# Side-chain chemistry of a minibinder against Pantoea outer membrane protein X

The modelled site on outer membrane protein X from Pantoea posed a problem of mixed chemistry. Aromatic and aliphatic side chains from a helix and several strands lay among hydroxyls, amides and positive charges, so a binder had to cover nonpolar surface while accommodating polar groups.

Target sequence: MKKFAYYFVLACIISLYTHTASAHIAISGGVAHGNSKKMPIDSNGINLKYRYENDSYSVSWINSFLYTDTNELKDKFYMKSQYYGICTGAAYRFNDWSSIYGGTGIGYSKFQSRHTVVIKNKFLFADFGPSFILGIQFNPIKNFVIDLSYETNMMRDSNTSTFTAGIGYNF

Starting minibinder, 73 residues: DDFLDELSEEEKEEFKKDKKEFEKEFDEYFKYPDDYFELIAIIPAFAIVYVSSGSLELALAVFKIFLKEMLNR

Here is the predicted structure of the unmutated complex.
């Protein structure tokens, strides 16, 4: 995994030390599982979310980072893929324990496969495209976050679909 | 389909070497698109710091640090 997550994490840490007392920051981390229609391979990964919520408003700001990969050998083909998604959007708080959110952003996907013996038999793919998230958060107690989301990315040569589940803390 | 179980130790070592070459090719082929996405990732980091702190000065300082670190490698 590249430095992409590093910038997101450092920004979250700085945000925790500099925010105002009337705002709450929720940070969650979780696992991800997804696939692509054109390359029928499953990917696993991580998701990080940052939510900035002001008590005066029911609508809050949410940001999502998604990374998934696979590195497999199947039917004498090496297969490696990586997906990176960054999304931003809005969350609506129904009550003290539930919220829904949606957002948009950019996904970056790369894939390579090659035959183990016939090295000219290979396929390469990389593209950027719009990503969309939709999810829910629960707060069974005030400071605890349960996060569930779905992210899809649309590219000319590939579409991806990824489910995430995570937990976090509302500071 | 696990064909590695039928290989000799020499064949396993050649396979591991070949797999490392495949992974190296992956990293080299996508080096420039990776750099473009890294630039994109700095933008939400800037926005997070700005919105949380209310300070453009702090957010620009963080942005400059991240950009400098990215360009120095």
């Amino acid at each position: 995994m590249k430095k992409f997550a590093y910038y997101f994490v450092l920004a979250c840490i700085i945000s925790l030390y500099t925010h105002t007392a009337s705002a709450h920051i929720a940070i969650s981390g979780g696992v991800a599982h997804g696939n692509s229609k054109k390359m029928p391979i499953d990917s696993n990964g991580i998701n990080l979310k940052y939510r900035y919520e002001n008590d005066s408003y029911s609508v809050s700001w949410i940001n999502s980072f998604l990374y998934t990969d696979t590195n497999e050998l199947k039917d004498k083909f090496y297969m490696k893929s990586q997906y990176y998604g960054i999304c931003t959007g809005a969350a609506y708080r129904f009550n003290d324990w539930s919220s829904i959110y949606g957002g948009t952003g950019i996904g970056y996907s790369k894939f390579q496969s090659r035959h183990t013996v016939v090295i000219k038999n290979k396929f390469l793919f990389a593209d950027f495209g719009p990503s969309f998230i939709l999810g829910i958060q629960f707060n069974p107690i005030k400071n605890f976050v349960i996060d569930l989301s779905y992210e899809t990315n649309m590219m000319r040569d590939s579409n991806t679909s990824t489910f995430t589940a995570g937990i976090g803390y509302n500071f | 389909d696990d064909f590695l179980d039928e290989l000799s130790e020499e064949e396993k070592e050649e396979f591991k070497k070949d797999k490392k070459e495949f992974e190296k090719e992956f990293d080299e082929y996508f080096k420039y698109p990776d750099d473009y996405f890294e630039l994109i990732a700095i933008i939400p980091a800037f926005a997070i710091v700005y919105v949380s702190s209310g300070s453009l000065e702090l957010a620009l300082a963080v942005f400059k640090i991240f950009l400098k670190e990215m360009l120095n490698r």

All structures and outcomes described here were computed, and none rests on a binding measurement. Each candidate was made from the current lead, the best design up to that point, and compared with it.

## Contacts along the target helix and neighboring strands

Methionine in place of binder Phe66 was computed to be neutral. On the binder's third helix, the phenylalanine had rested against target Tyr7 and Leu10. Methionine kept both contacts and added a backbone hydrogen bond to Tyr7, suggesting that a flexible nonpolar chain could stand in for the ring. The starting design remained the current lead.

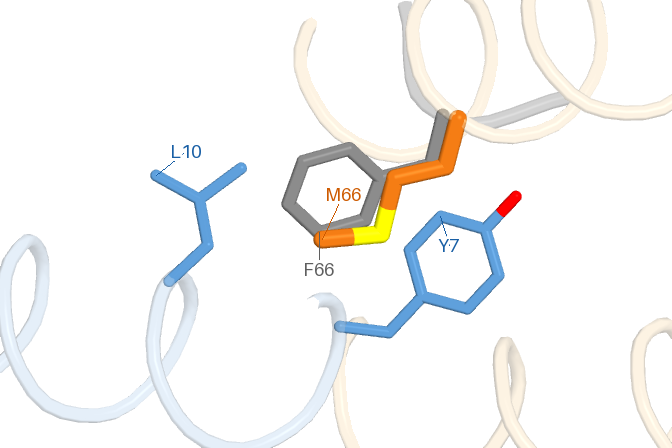
Methionine in place of Phe66 beside target Tyr7 and Leu10, with the old side chain gray, the new one orange and target residues blue. Here and below, any dashes link polar atoms that lie close in one sampled model; only those that persist from model to model count as bonds in the text.

Histidine in place of binder Ser52 was computed to be unfavorable. At the end of the long second helix, serine had hydrogen-bonded to target Ser15 and Thr18 and touched target Tyr52. The candidate could not be placed reliably on the target, perhaps because an imidazole was too large for a space that suited a hydroxyl.

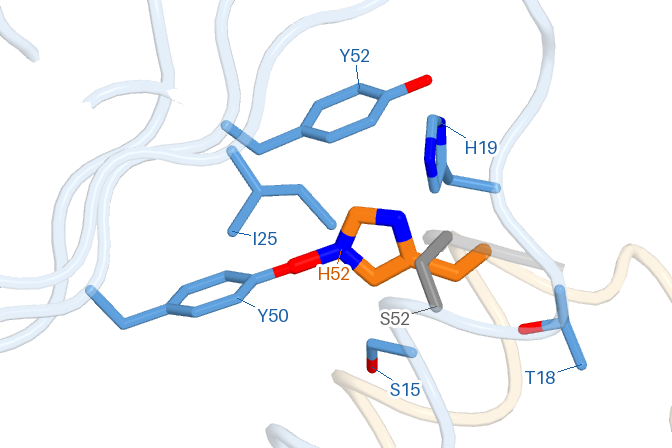
Histidine in place of Ser52, with target Ser15, Thr18, Tyr50 and Tyr52.

Alanine in place of binder Glu25, leucine in place of Phe30 and methionine in place of Ile48 were together computed to be strongly unfavorable. Glu25 had been peripheral, but Phe30 had lain against target Lys110, Phe111, Phe125 and Ala126, and Ile48 against target Phe8, Ala11, Tyr50 and Trp61. No dependable complex emerged. Losing the ring was a plausible cause, although no mutation was isolated.

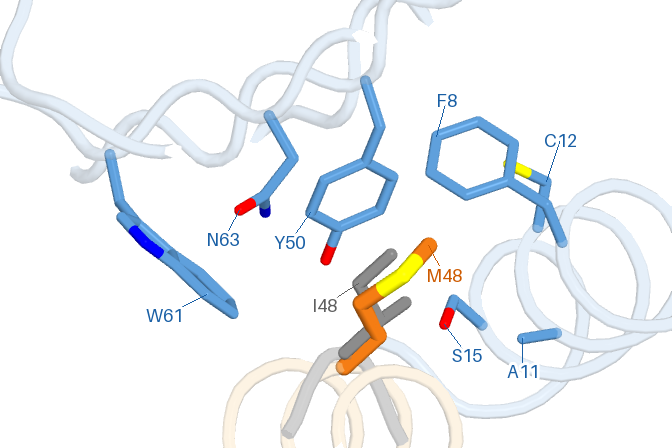
Methionine in place of Ile48, with target Phe8, Ala11, Tyr50 and Trp61.

With asparagine in place of binder Phe66, the computed effect was negligible. The amide still touched target Tyr7 but gave up Leu10. Binder Glu69 gained a salt bridge to target Lys3, and binder Arg73 no longer sat close to that like charge, which may have offset the reduced packing.

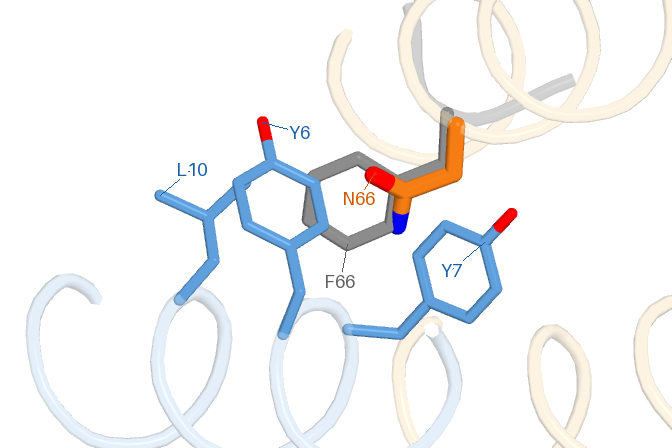
Asparagine in place of Phe66, with target Tyr6, Tyr7 and Leu10.

A candidate carrying tyrosine in place of Pro33, asparagine in place of Ser52 and tryptophan in place of Phe66 was computed to be strongly unfavorable. The proline had fitted against target Tyr108 and Phe128. Every mutation enlarged an interface residue, so crowding was a reasonable inference, but the predicted placement was too uncertain to locate it.

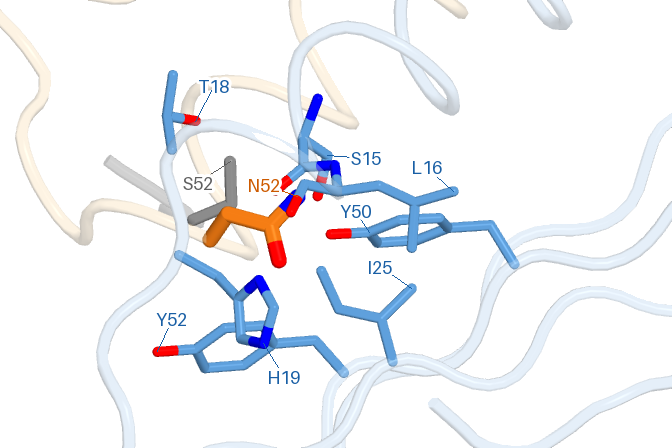
Asparagine in place of Ser52, overlaid on the current lead's pose, with target Ser15, Thr18 and Tyr52.

Isoleucine in place of binder Phe26, histidine in place of Ile42 and methionine in place of Glu69 were computed to be neutral as a set. Phe26 had spanned target Lys80, Gln82 and Lys110 through Gln112, whereas isoleucine met Leu124. His42 retained target Tyr7, and Met69 lay against Tyr6 and Tyr7. Binder Phe15 and Asp18 traded contacts with target Tyr78 for Ile119. The rearrangement brought no net gain and was not kept.

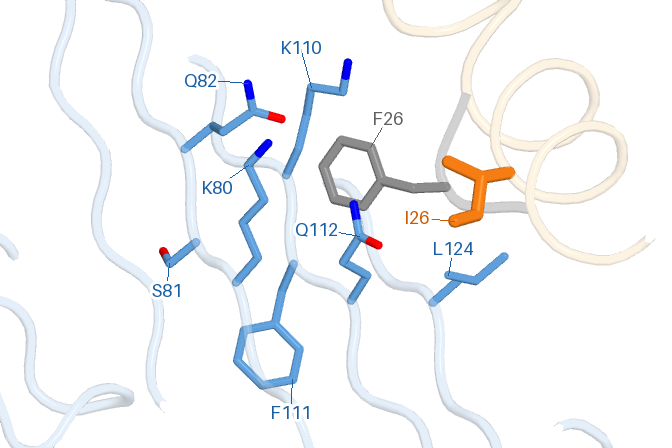
Isoleucine in place of Phe26, with target Lys80, Gln82, Gln112 and Leu124.

## The aromatic surfaces facing the second helix

Isoleucine in place of binder Val51 made no appreciable computed difference. Both side chains contacted target Tyr52 and Trp61, so the extra carbon apparently fitted without reaching a new partner.

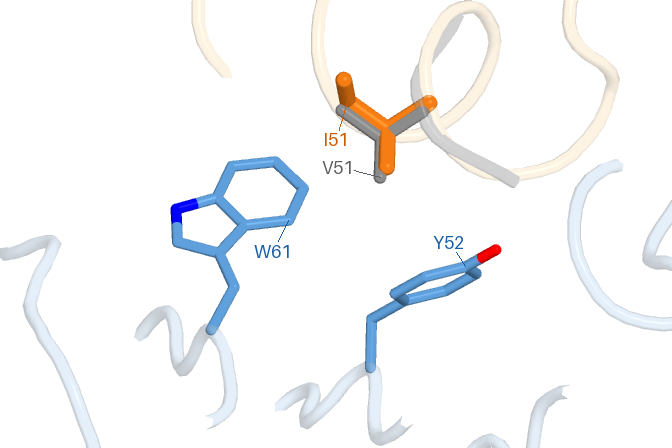
Isoleucine in place of Val51, with target Tyr52 and Trp61.

Valine in place of binder Phe37 was computed to be unfavorable. From the middle of the second helix, the ring had bridged Phe4 on the target helix and Tyr84, Ile86, Tyr108 and Phe128 on the strands. Valine reached only Phe4 and Tyr108, and binder Asp34 and Glu38 each lost a hydrogen bond. The short, branched side chain seemed unable to fill this junction.

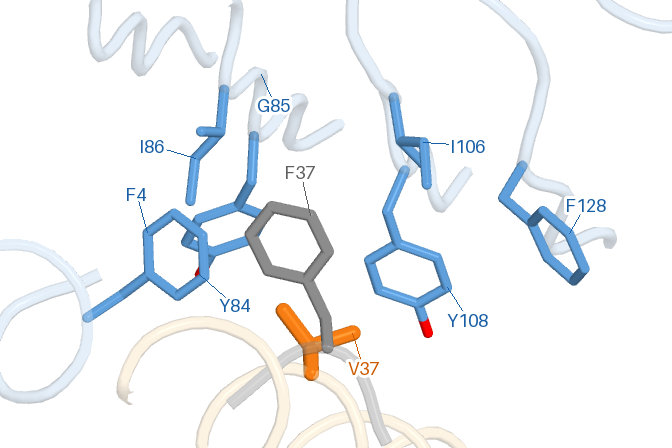
Valine in place of Phe37, with target Phe4, Tyr84, Ile86, Tyr108 and Phe128.

Combining alanine in place of binder Phe30, glutamate in place of Phe66 and arginine in place of Met70 was computed to be unfavorable. Alanine only grazed the target where the ring had packed broadly. Glu66 touched target Tyr6 and Tyr7, and Arg70 hydrogen-bonded to Tyr7, while binder Glu38 lost its hold on that tyrosine. Both candidates lacking Phe30 thus fared poorly, though neither tested its loss alone.

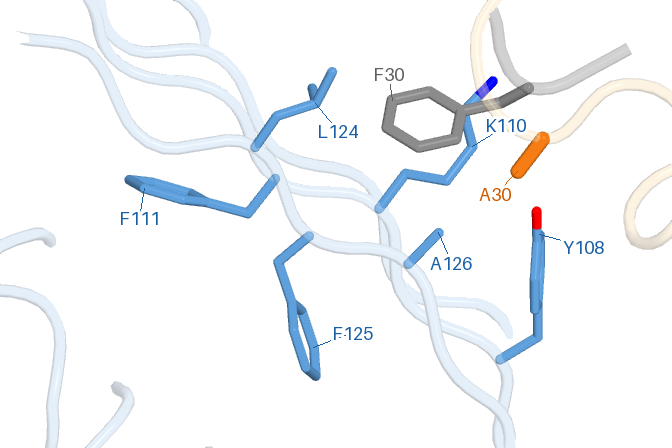
Alanine in place of Phe30, with target Lys110, Phe111, Phe125 and Ala126.

For tyrosine in place of binder Phe22, glutamine in place of Phe26 and leucine in place of Ala47, the computed result was strongly unfavorable. Phe22 had covered target Tyr78 through Lys80 and Gln112 through Arg114, and Ala47 had sat against target Trp61. Without a trustworthy model of the complex, added polarity at the two ring positions could not be separated from added bulk beside the tryptophan.

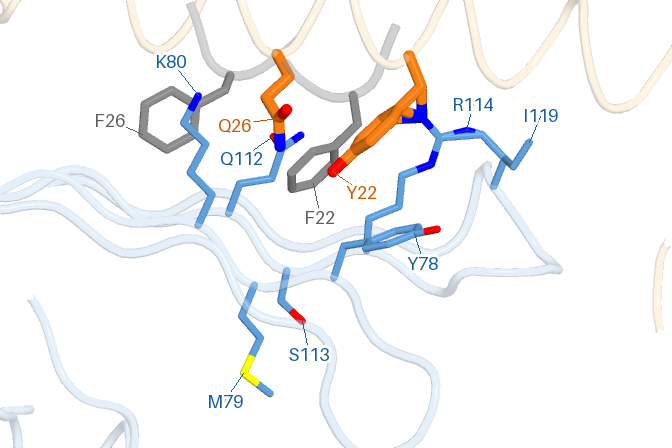
Tyrosine in place of Phe22 and glutamine in place of Phe26, with target Tyr78, Lys80, Gln112 and Arg114.

Lysine in place of binder Val49 was computed to be strongly unfavorable. Valine had nestled against Ala11 and Ile14 of the target helix, and the candidate had no well-defined docking position. Neither partner could compensate a charge, so the cost of stripping water from lysine was a likely explanation.

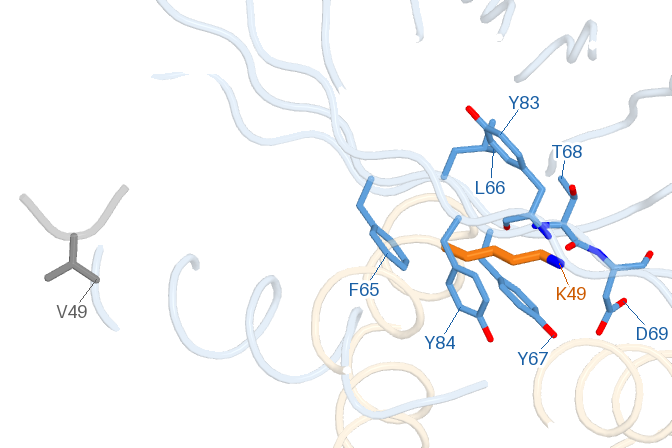
Lysine in place of Val49, overlaid on the current lead's pose, with target Phe65, Tyr67, Asp69 and Tyr84.

Placing tyrosine at binder Asp34 was computed to be highly unfavorable. The aspartate had formed a salt bridge with target Lys110 and both side-chain and backbone hydrogen bonds with Tyr108. The new geometry was unresolved, but a bulky neutral ring could not supply the charge pair and probably disturbed the hydrogen bonds too.

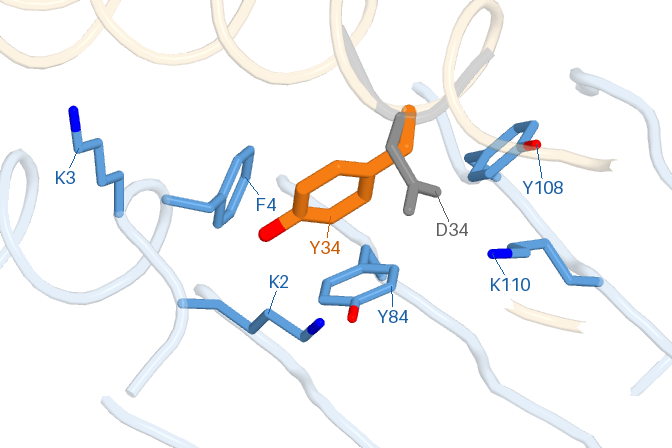
Tyrosine in place of Asp34, with target Phe4, Tyr108 and Lys110.

Tyrosine in place of binder Glu23, tryptophan in place of Pro33 and valine in place of Phe37 were jointly computed to be unfavorable. Glu23 had hydrogen-bonded to target Asn71, while Pro33 and Phe37 had shared target Tyr108 and Phe128. New contacts could not be assigned reliably. Val37 had been unfavorable alone and may have sufficed to explain the result.

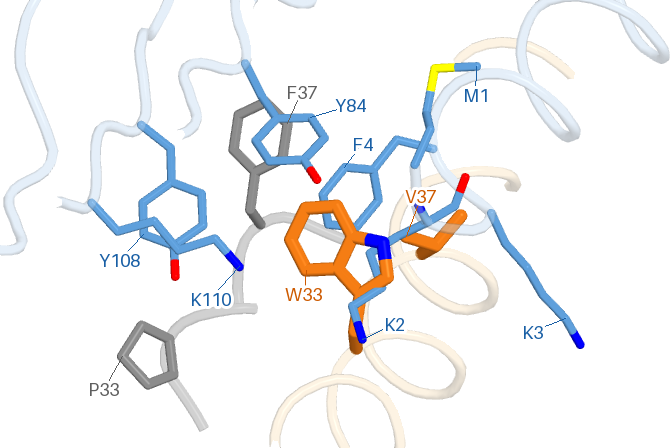
Valine in place of Phe37 and tryptophan in place of Pro33, overlaid on the current lead's pose, with target Phe4, Tyr84 and Tyr108.

With tyrosine in place of binder Ser52, the candidate was computed to be strongly unfavorable. No credible arrangement replaced serine's hydrogen bonds to target Ser15 and Thr18. Tyrosine also carries a hydroxyl, but much farther from the backbone, so the histidine, asparagine and tyrosine candidates were all consistent with a size limit here.

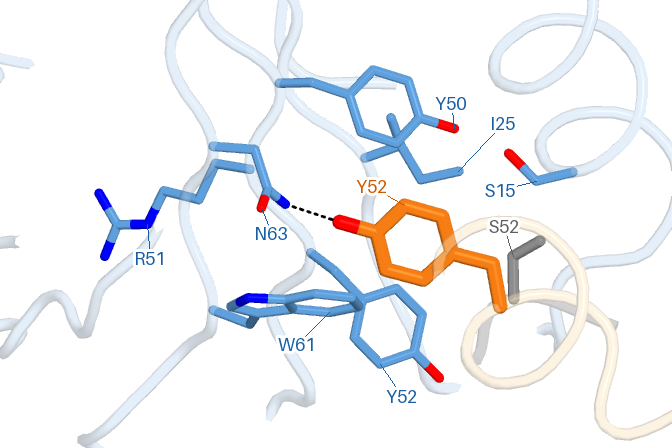
Tyrosine in place of Ser52, with target Ser15, Tyr50, Tyr52 and Trp61.

## The flanks and center of the interface

Methionine in place of binder Phe26 was computed to be favorable, and this candidate replaced the starting design as the current lead. Methionine kept target Gln112, released the ring's other partners and reached Leu124. Binder Phe15 and Asp18 shifted from target Tyr78 toward Ile119, and binder Phe3 met target Val117. A flexible nonpolar chain may have let the helix settle against this loop. However, the neutral candidate containing Ile26 had shifted similarly, so these contacts did not fully explain the gain.

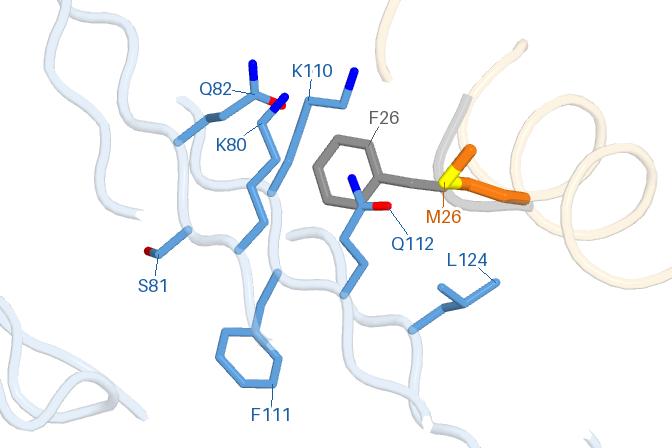
Methionine in place of Phe26, with target Lys80, Gln82, Gln112 and Leu124.

On the Met26 background, methionine in place of binder Phe66 was computed to be neutral. It preserved the contacts with target Tyr7 and Leu10, again suggesting a tolerant position. The current lead retained phenylalanine.

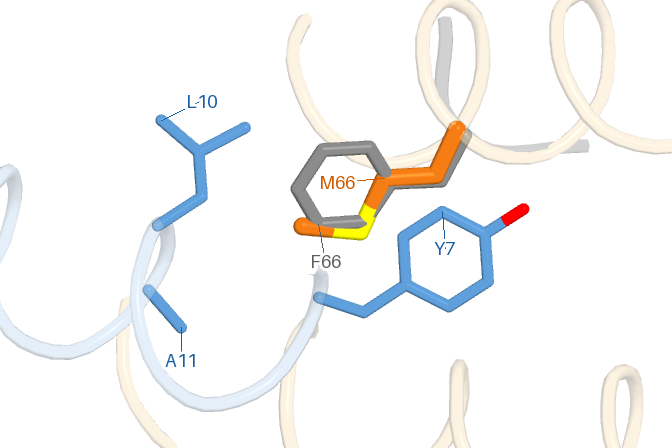
Methionine in place of Phe66, with target Tyr7, Leu10 and Ala11.

Glutamine in place of binder Pro44, methionine in place of Ile48 and glutamine in place of Arg73 were computed to be favorable together, and all were carried forward. Proline had only skimmed target Asn63 and Ile86. Gln44 lay against both of these and Phe8, and hydrogen-bonded to Asn63 and the backbone of Cys87. Removing proline may also have steadied the helix. Met48 kept target Ala11, Tyr50 and Trp61, adding Phe8 and backbone hydrogen bonds to Ser15 and Tyr50. Gln73 stayed peripheral but removed a positive charge near target Lys3, while binder Ser52 lost its bond to target Thr18. No single mutation could be credited, and Met48 had also appeared in a strongly unfavorable combination.

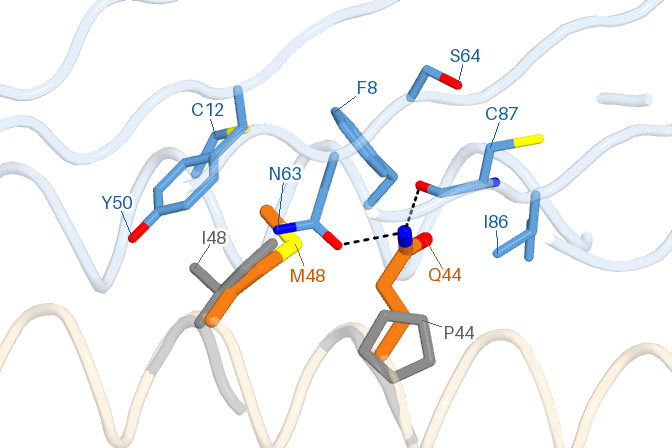
Methionine in place of Ile48 and glutamine in place of Pro44, with target Phe8, Tyr50, Asn63, Ile86 and Cys87.

## The interface as a whole

The best design overall carried Met26, Gln44, Met48 and Gln73. It was computed to be far more favorable than the start, with a confidently predicted interface.

Final sequence: DDFLDELSEEEKEEFKKDKKEFEKEMDEYFKYPDDYFELIAIIQAFAMVYVSSGSLELALAVFKIFLKEMLNQ

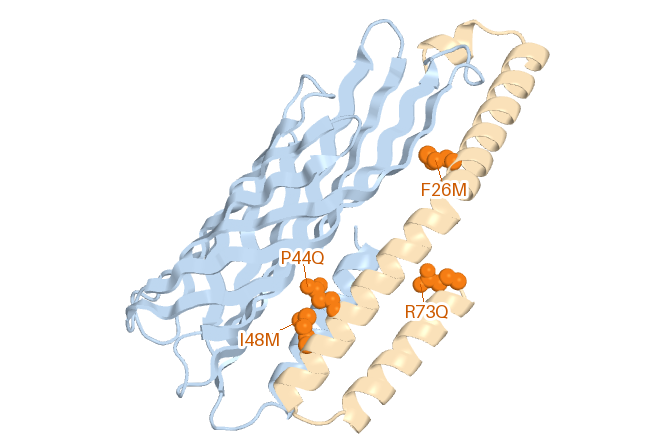
The final complex, with the target pale blue, the binder pale orange and side chains that differ from the start as orange spheres.

The predictions favored a long binder helix with nonpolar side chains sized to the target surface. The evidence for a large ring was clearest at Phe37, between the target's helix and strands, and suggestive at Phe30. Flexible methionine suited binder position 26 beside target Leu124, and aliphatic residues suited positions 49 and 51. Binder position 66 tolerated aromatic, thioether and amide side chains.

Polar binder residues were favored where they had specific partners: Asp34 with target Tyr108 and Lys110, a small Ser52 with target Ser15, and Gln44, tested only alongside Met48 and Gln73, with target Asn63 and Cys87. The predictions argued against lysine at binder position 49, bulk at 52, an aromatic ring replacing the carboxylate at 34, and a shortened side chain at 37.